The target is a gamma-glutamylcyclotransferase AIG2-like domain-containing protein from Imperialibacter, or possibly one domain of it. Its site spans helices and loops, with a proline-containing patch at one end, aromatic and acidic residues in the middle, and a lysine at the other end.

Target sequence: MKKSDLIFVYGTLMSGFEGPCAVFLRKNASLLGEASCSGYLYRVSWYPGLVLSPEALAFGELYKIKESSEVTFWATLDEYEGVDPMLLVGDEYIRQQIDVRMDSKMLTAWTYLFTGPKKGKPIAGGRFYPDKSAL

The first reference, a 69-residue minibinder: NNYYFSYEEYERMMREIRFLKRLLEEIEELMERYGEDNAELLMMYVRVMRRYKKAWRDFYEYLYYAEDF

Predicted starting complex, target first:
């Protein structure tokens, strides 16, 4: 299986966010468009977590990673998400390839899947929006 | 799992969150001055942001289990 050069983001790394890591992503990858996958978004805190499920849709953005940036791209994002770059596992997230839908196409993309406790109800509508305030 | 709300623990968590938020703001200010493509500043920001996320996650969890529902 060939490793994808696509990443699906559904939280604070999306284009509507202004944090330095979201800016870094946009400098080192090209936005292809909005996409979805089969899963739920849960509110971990002020940021979300994706859990795969055939029962729901989660919405986000699909990016193509610039080839010249690939090593630095993953080093930065894995640190941001707390994922070990060798094992692809962390205390909240794992990095894994999944199927995503963009328009009428099914594509394989990397994403960060939440592996912590699922608390409360999933985010209604499967979309995460900017929230500027701390709880 | 039963535990008691502690004002001292609440304040400790809030102090850590506020401290990390201020640190992130200082790093962002440095990035404005020296460029947002400064790899060392970006990695410093990313590492502090990870701690900030964890501090919020721990705080959210504390409040969740302290509720009377």
């Amino acid at each position: 299986m060939k490793k994808s050069d696509l990443i699906f983001v559904y939280g604070t790394l999306m284009s509507g966010f202004e944090g330095p890591c979201a800016v870094f992503l946009r400098k080192n990858a090209s936005l292809l468009g909005e996409a979805s996958c089969s899963g739920y978004l849960y509110r971990v805190s002020w940021y979300p977590g994706l859990v795969l499920s055939p029962e729901a849709l989660a919405f986000g953005e699909l990016y193509k990673i610039k080839e010249s940036s690939e090593v630095t791209f993953w080093a930065t994002l894995d640190e941001y998400e707390g994922v070990d770059p060798m094992l692809l596992v962390g205390d909240e997230y794992i990095r894994q390839q999944i199927d995503v839908r963009m328009d009428s196409k099914m594509l394989t993309a990397w994403t960060y899947l939440f592996t912590g406790p699922k608390k409360g109800k999933p985010i209604a509508g499967g979309r995460f929006y900017p929230d500027k305030s701390a709880l | 799992n039963n535990y008691y709300f502690s004002y001292e623990e609440y304040e400790r968590m809030m102090r850590e969150i506020r401290f990390l938020k201020r640190l992130l703001e200082e790093i962002e200010e440095l990035m404005e001055r020296y460029g947002e493509d400064n790899a060392e500043l970006l990695m410093m920001y990313v590492r502090v942001m990870r701690r900030y996320k964890k501090a919020w996650r721990d705080f959210y969890e504390y409040l969740y289990y302290a509720e009377d529902f």

Nothing here is measured in a lab: structures and outcomes alike are computed. Each mutant is built on the reference, the best design so far, and compared with it.

What E32A does to predicted binding is leave it as is. Neither glutamate nor alanine at this first-helix position makes steady contact with the target, and the reference stays.

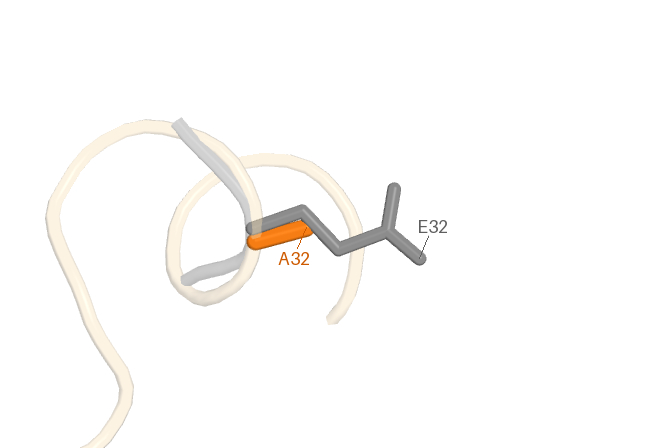
E32A, old side chain gray and new orange, with no target residue (blue in other close-ups) near enough to draw. Only one of the repeated predictions is pictured each time, with dashes for its possible hydrogen bonds; only those that persist from model to model count as bonds in the text.

The modelled grip of the W56F mutant neither tightens nor loosens. From the binder's second helix, either ring rests against target Trp46, so a smaller aromatic seems sufficient. The reference keeps tryptophan.

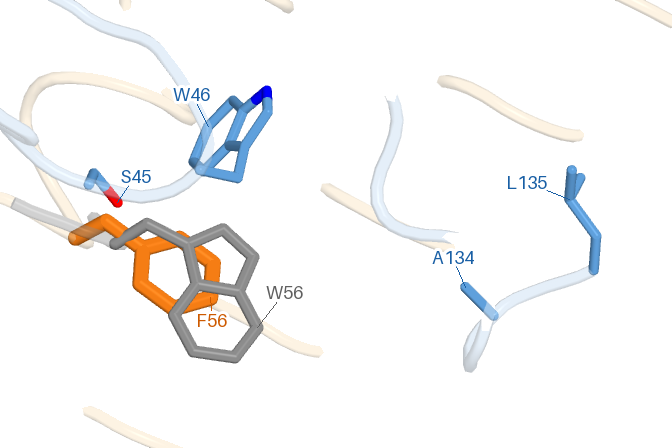
W56F beside target Ser45, Trp46, Ala134 and Leu135.

With Y64W, the predicted association seems to hold. Late in the second helix, tryptophan lies against target Lys119 as tyrosine does. Binder Arg50 gains packing with target Glu79, but the mutation is not retained.

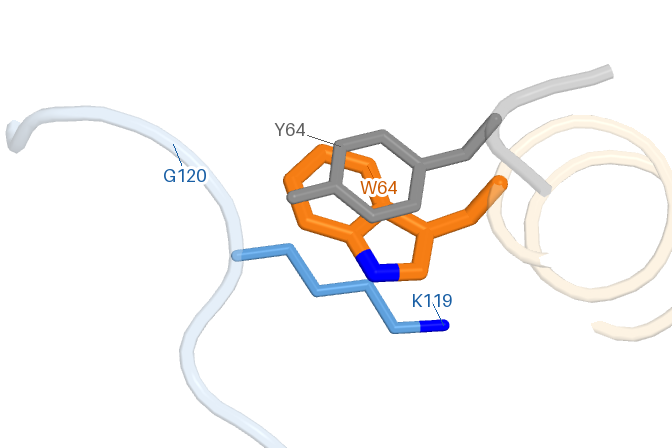
Y64W beside target Lys119 and Gly120.

K53Y is predicted to weaken binding greatly. Midway along the second helix, lysine nestles among target Trp46, Tyr47 and Tyr80, hydrogen-bonds to the Tyr80 backbone and forms a salt bridge with Glu81. The mutant cannot be placed reliably, perhaps because a rigid, neutral ring cannot replace a slender chain with a positive tip.

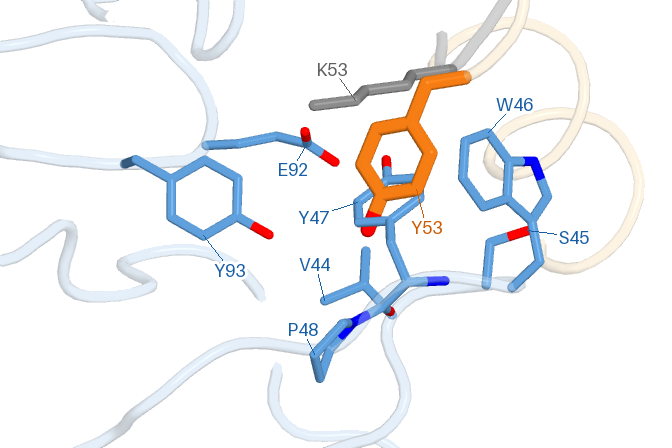
K53Y laid onto the reference pose, near target Trp46, Tyr47 and Glu92.

The computed grip of the M49L, Y52L, W56L mutant loosens sharply. All three original side chains contact target Trp46, and the methionine also reaches Tyr80. The leucines yield no dependable pose, suggesting that this cluster needs shape as well as hydrophobicity, though no single mutation can be blamed.

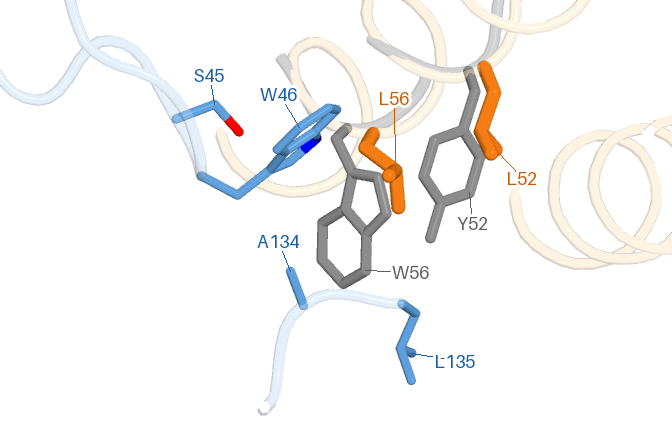
W56L and Y52L near target Ser45, Trp46, Ala134 and Leu135.

With K54R, the predicted association improves. Lysine at this second-helix position has no steady partner, whereas arginine forms salt bridges with target Asp91 and Glu92 and leans on the latter. The charge is unchanged, so arginine's longer reach and broader tip probably make the difference. This mutant becomes the reference.

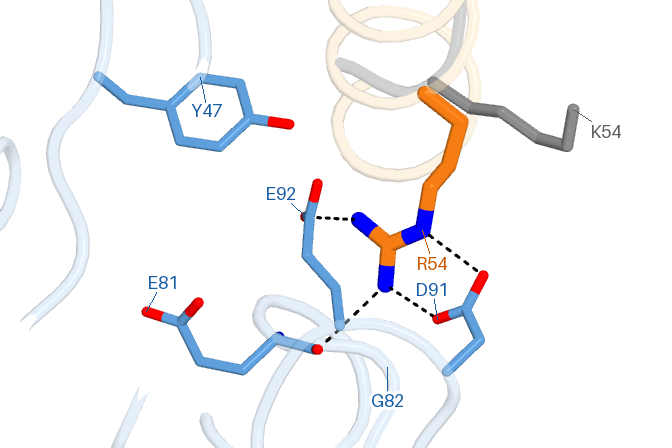
K54R with target Glu81, Asp91 and Glu92.

Together, E36I, R54K and R57D greatly weaken predicted binding. In the binder's loop, Ile36 trades a salt bridge to target Lys27 for packing against Pro20, Val23 and Lys27. Both arginines' bridges to target Asp91 and Glu92 vanish, and binder Asp57 puts a like charge near Glu92. Undoing K54R likely accounts for some of the loss, and repulsion may add to it.

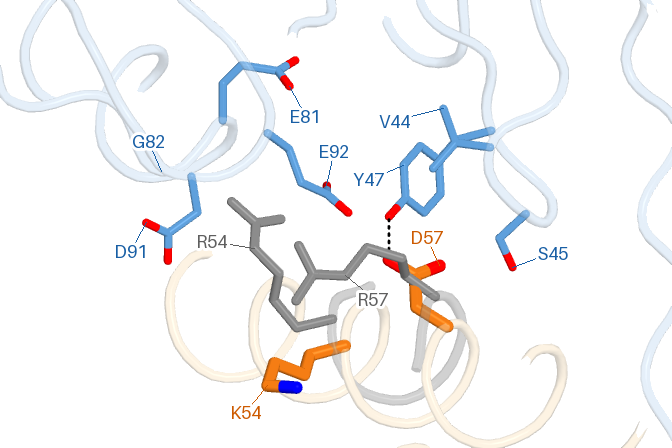
R57D and R54K near target Val44, Asp91 and Glu92.

The modelled grip of the M43Y, V46R, Y64E mutant loosens drastically, leaving no trustworthy pose. In the reference, binder Met43 and Val46 touch target Glu79, Val46 also meets target Tyr80, and binder Tyr64 rests on target Lys119. Crowding by the larger residues at 43 and 46 is one possible cause.

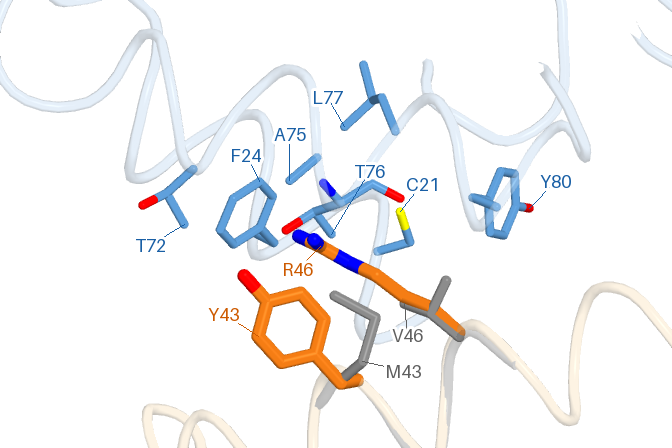
V46R and M43Y laid onto the reference pose, near target Cys21, Phe24, Thr76 and Tyr80.

With R57M, the computed association deteriorates. Methionine still touches target Glu92 but gives up arginine's contact with Val44 and its salt bridges to Asp91 and Glu92. A nonpolar side chain appears a poor partner for this acidic loop.

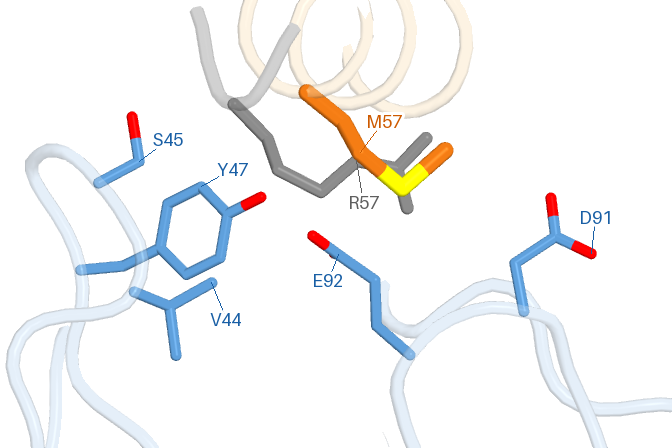
R57M facing target Val44, Asp91 and Glu92.

What R50M, R57Q and F59Y do to predicted binding is weaken it. Binder Met50 only grazes target Glu79 and Gly82, where arginine packed against the glycine. Binder Gln57 replaces its salt bridges with a hydrogen bond to target Glu92, and position 59 has no steady contact either way. Losing positive charge beside an acidic surface may matter, but the effects cannot be separated.

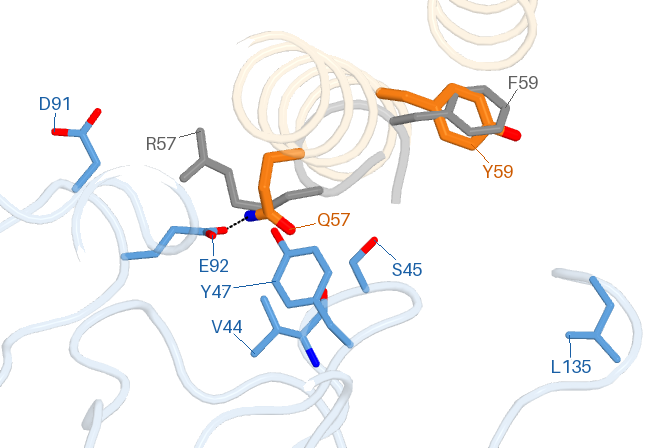
R57Q and F59Y with target Asp91, Glu92 and Leu135.

The expected grip of the K53R mutant is about unchanged. Arginine reproduces lysine's aromatic packing, hydrogen bonds and salt bridge to target Glu81, consistent with a site suited to long, positive side chains. The reference keeps lysine.

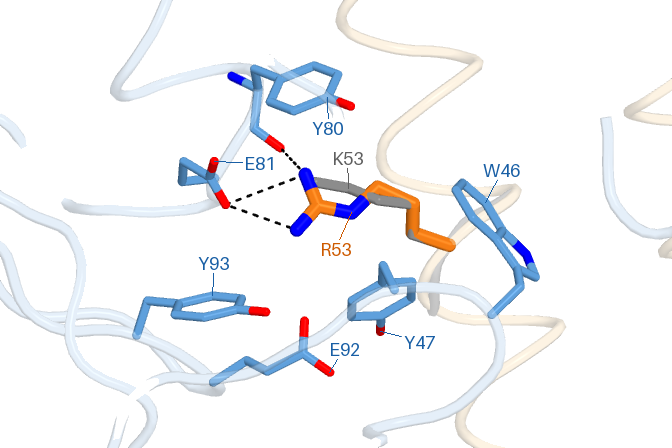
K53R among target Trp46, Tyr47, Tyr80 and Glu81.

With R47Q, M49F and Y52R, the predicted association deteriorates severely. Binder Gln47 hydrogen-bonds to target Glu79 in place of a salt bridge, while Phe49 keeps methionine's partners. Binder Arg52 leaves target Trp46 for the Ala134 backbone, and binder Lys53 loses its hydrogen bond to target Tyr80. Weaker charge pairing and a less covered Trp46 could both contribute.

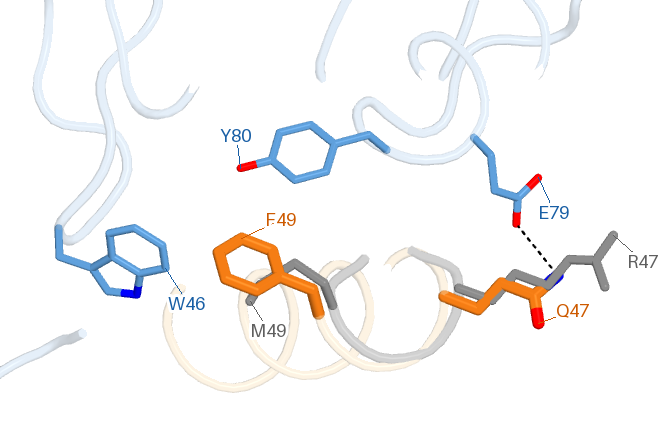
M49F and R47Q beside target Trp46, Glu79 and Tyr80.

M43R, Y45K and F59L are predicted to weaken binding greatly, and no reliable complex emerges. In the reference, binder Met43 meets target Glu79, binder Tyr45 covers target Pro20, and binder Phe59 has no steady partner. Aromatic rings pack well against proline, so losing Tyr45 is a plausible but unisolated cause.

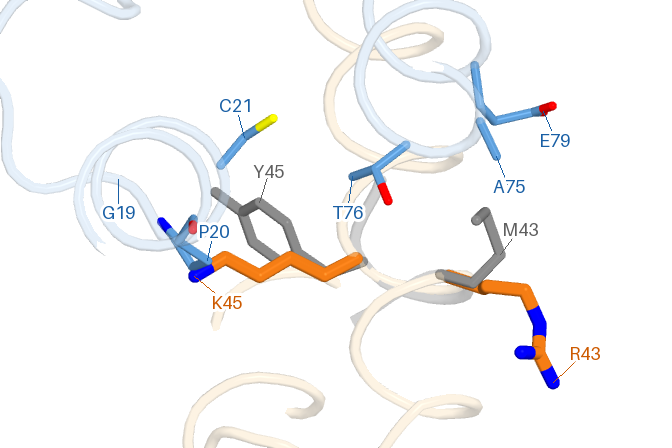
M43R and Y45K laid onto the reference pose, near target Pro20, Cys21 and Glu79.

The computed grip of the E36D, M49Q, R54S mutant loosens. Binder Asp36 preserves the salt bridge to target Lys27, although its neighbour Asp37 loses its own. Binder Gln49 keeps target Tyr80 but releases Trp46, and binder Ser54 makes none of arginine's salt bridges. That last loss fits the K54R result, though the others may share the cost.

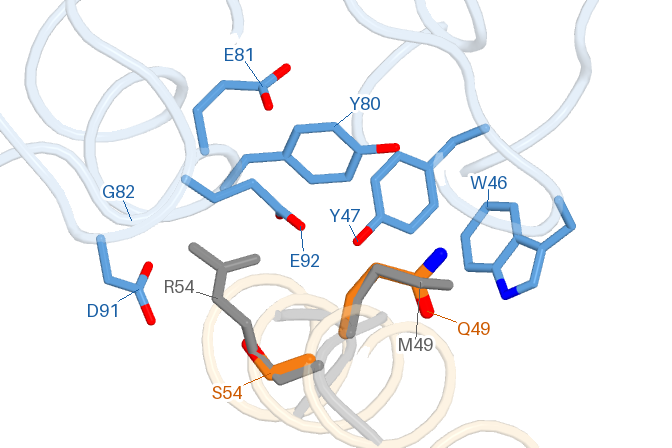
M49Q and R54S with target Trp46, Tyr80, Asp91 and Glu92.

With Y60D, the modelled association improves. Tyrosine in this part of the second helix lies against target Ser45 and Lys119; aspartate stays against Ser45 and hydrogen-bonds to it. Elsewhere, binder Tyr52 gains a hydrogen bond to the target's Ala134 backbone, while binder Lys53 loses one to target Tyr80. A short acceptor seems to suit the serine, and Y60D joins K54R in the reference.

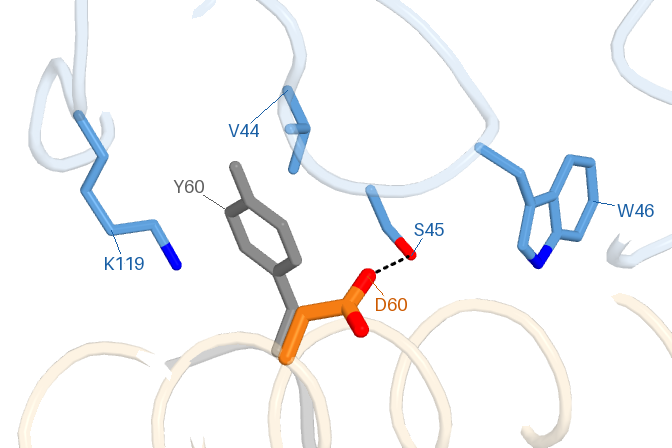
Y60D beside target Ser45 and Lys119.

What R50H, R57S and E61N do to predicted binding is strengthen it. Binder His50 stays against target Gly82 without arginine's bridge to Glu79, and binder Ser57 exchanges packing and salt bridges for a hydrogen bond to target Glu92. Binder Asn61 packs against and hydrogen-bonds to target Lys119, which glutamate only brushed, and binder Tyr64 gains a hydrogen bond to the target's Gly120 backbone. These polar contacts may outweigh the lost bridges, but the credit belongs to the set. All three mutations enter the reference.

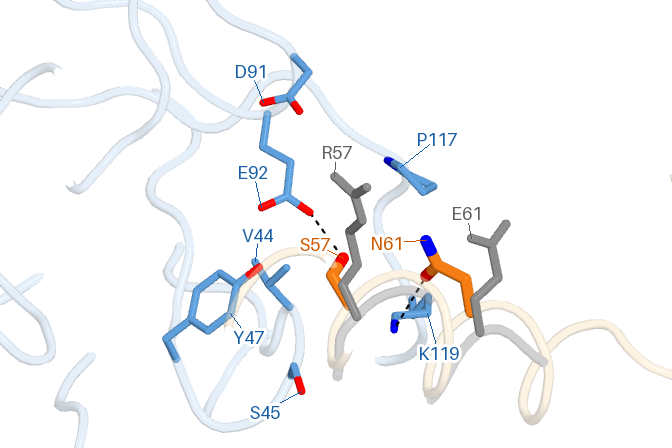
R57S and E61N near target Asp91, Glu92 and Lys119.

On this new reference, the predicted grip of the K53R mutant neither tightens nor loosens. Arginine again keeps lysine's partners. Added contacts from binder His50 and Tyr65 to target Tyr80 and Pro117, respectively, bring no clear benefit, so lysine stays.

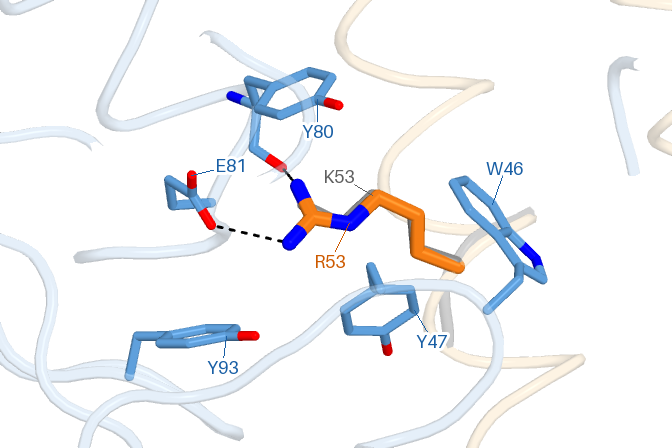
K53R with target Trp46, Tyr47, Tyr80 and Glu81.

With V46S, the computed association seems to hold. Serine keeps valine's contacts with target Glu79 and Tyr80 but not Cys21, which binder Tyr45 now touches, and binder Arg54 loses its bridge to target Glu92. Small size may matter more than hydrophobicity here. The reference keeps valine.

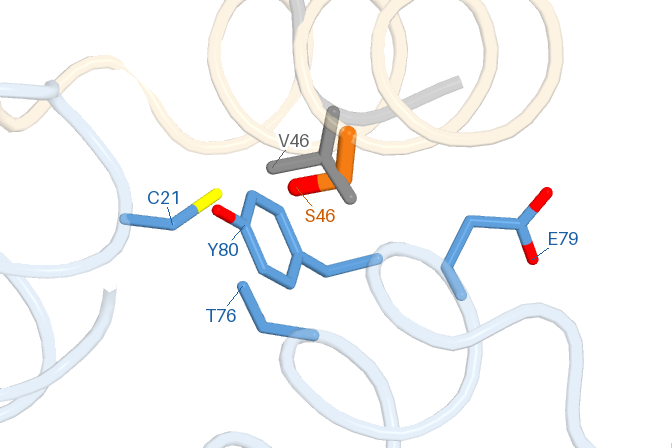
V46S beside target Cys21, Thr76, Glu79 and Tyr80.

The best design carries R50H, K54R, R57S, Y60D and E61N. It has a confidently modelled interface and is predicted to bind far better than the start.

Final sequence: NNYYFSYEEYERMMREIRFLKRLLEEIEELMERYGEDNAELLMMYVRVMHRYKRAWSDFDNYLYYAEDF

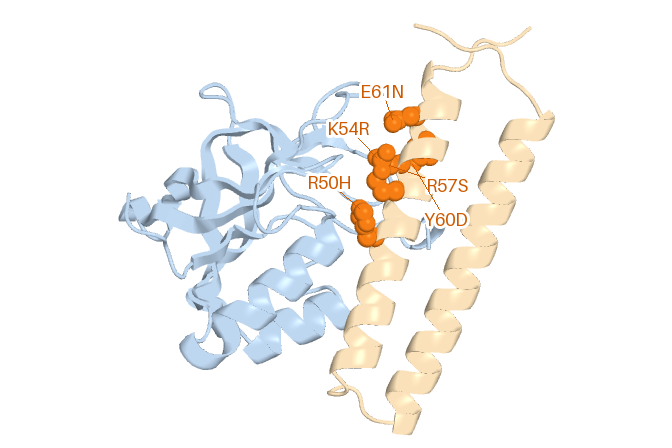
The final complex, target pale blue and binder pale orange, with side chains that differ from the start as orange spheres.

Against this target, the predictions favor an interface carried by the binder's second helix. At its centre, binder Met49, Tyr52 and an aromatic at 56 surround target Trp46, while lysine or arginine at 53 crosses the target's aromatics to reach Glu81. At one end, binder Leu42 and Tyr45 cover target Pro20, with a small residue at 46 and with binder Met43 and Arg47 against target Glu79. Arginine at 54 is preferred for target Asp91 and Glu92, and aspartate at 60 for target Ser45. Binder His50, Ser57 and Asn61 are favored as a group.

The predictions argue against tyrosine at 53 and methionine at 57. Less certainly, because the mutations come in combinations, they also disfavor an all-leucine cluster around target Trp46, bulky residues at 43 and 46, losing the rings at 45 or 52, and a negative charge at 57 beside target Glu92.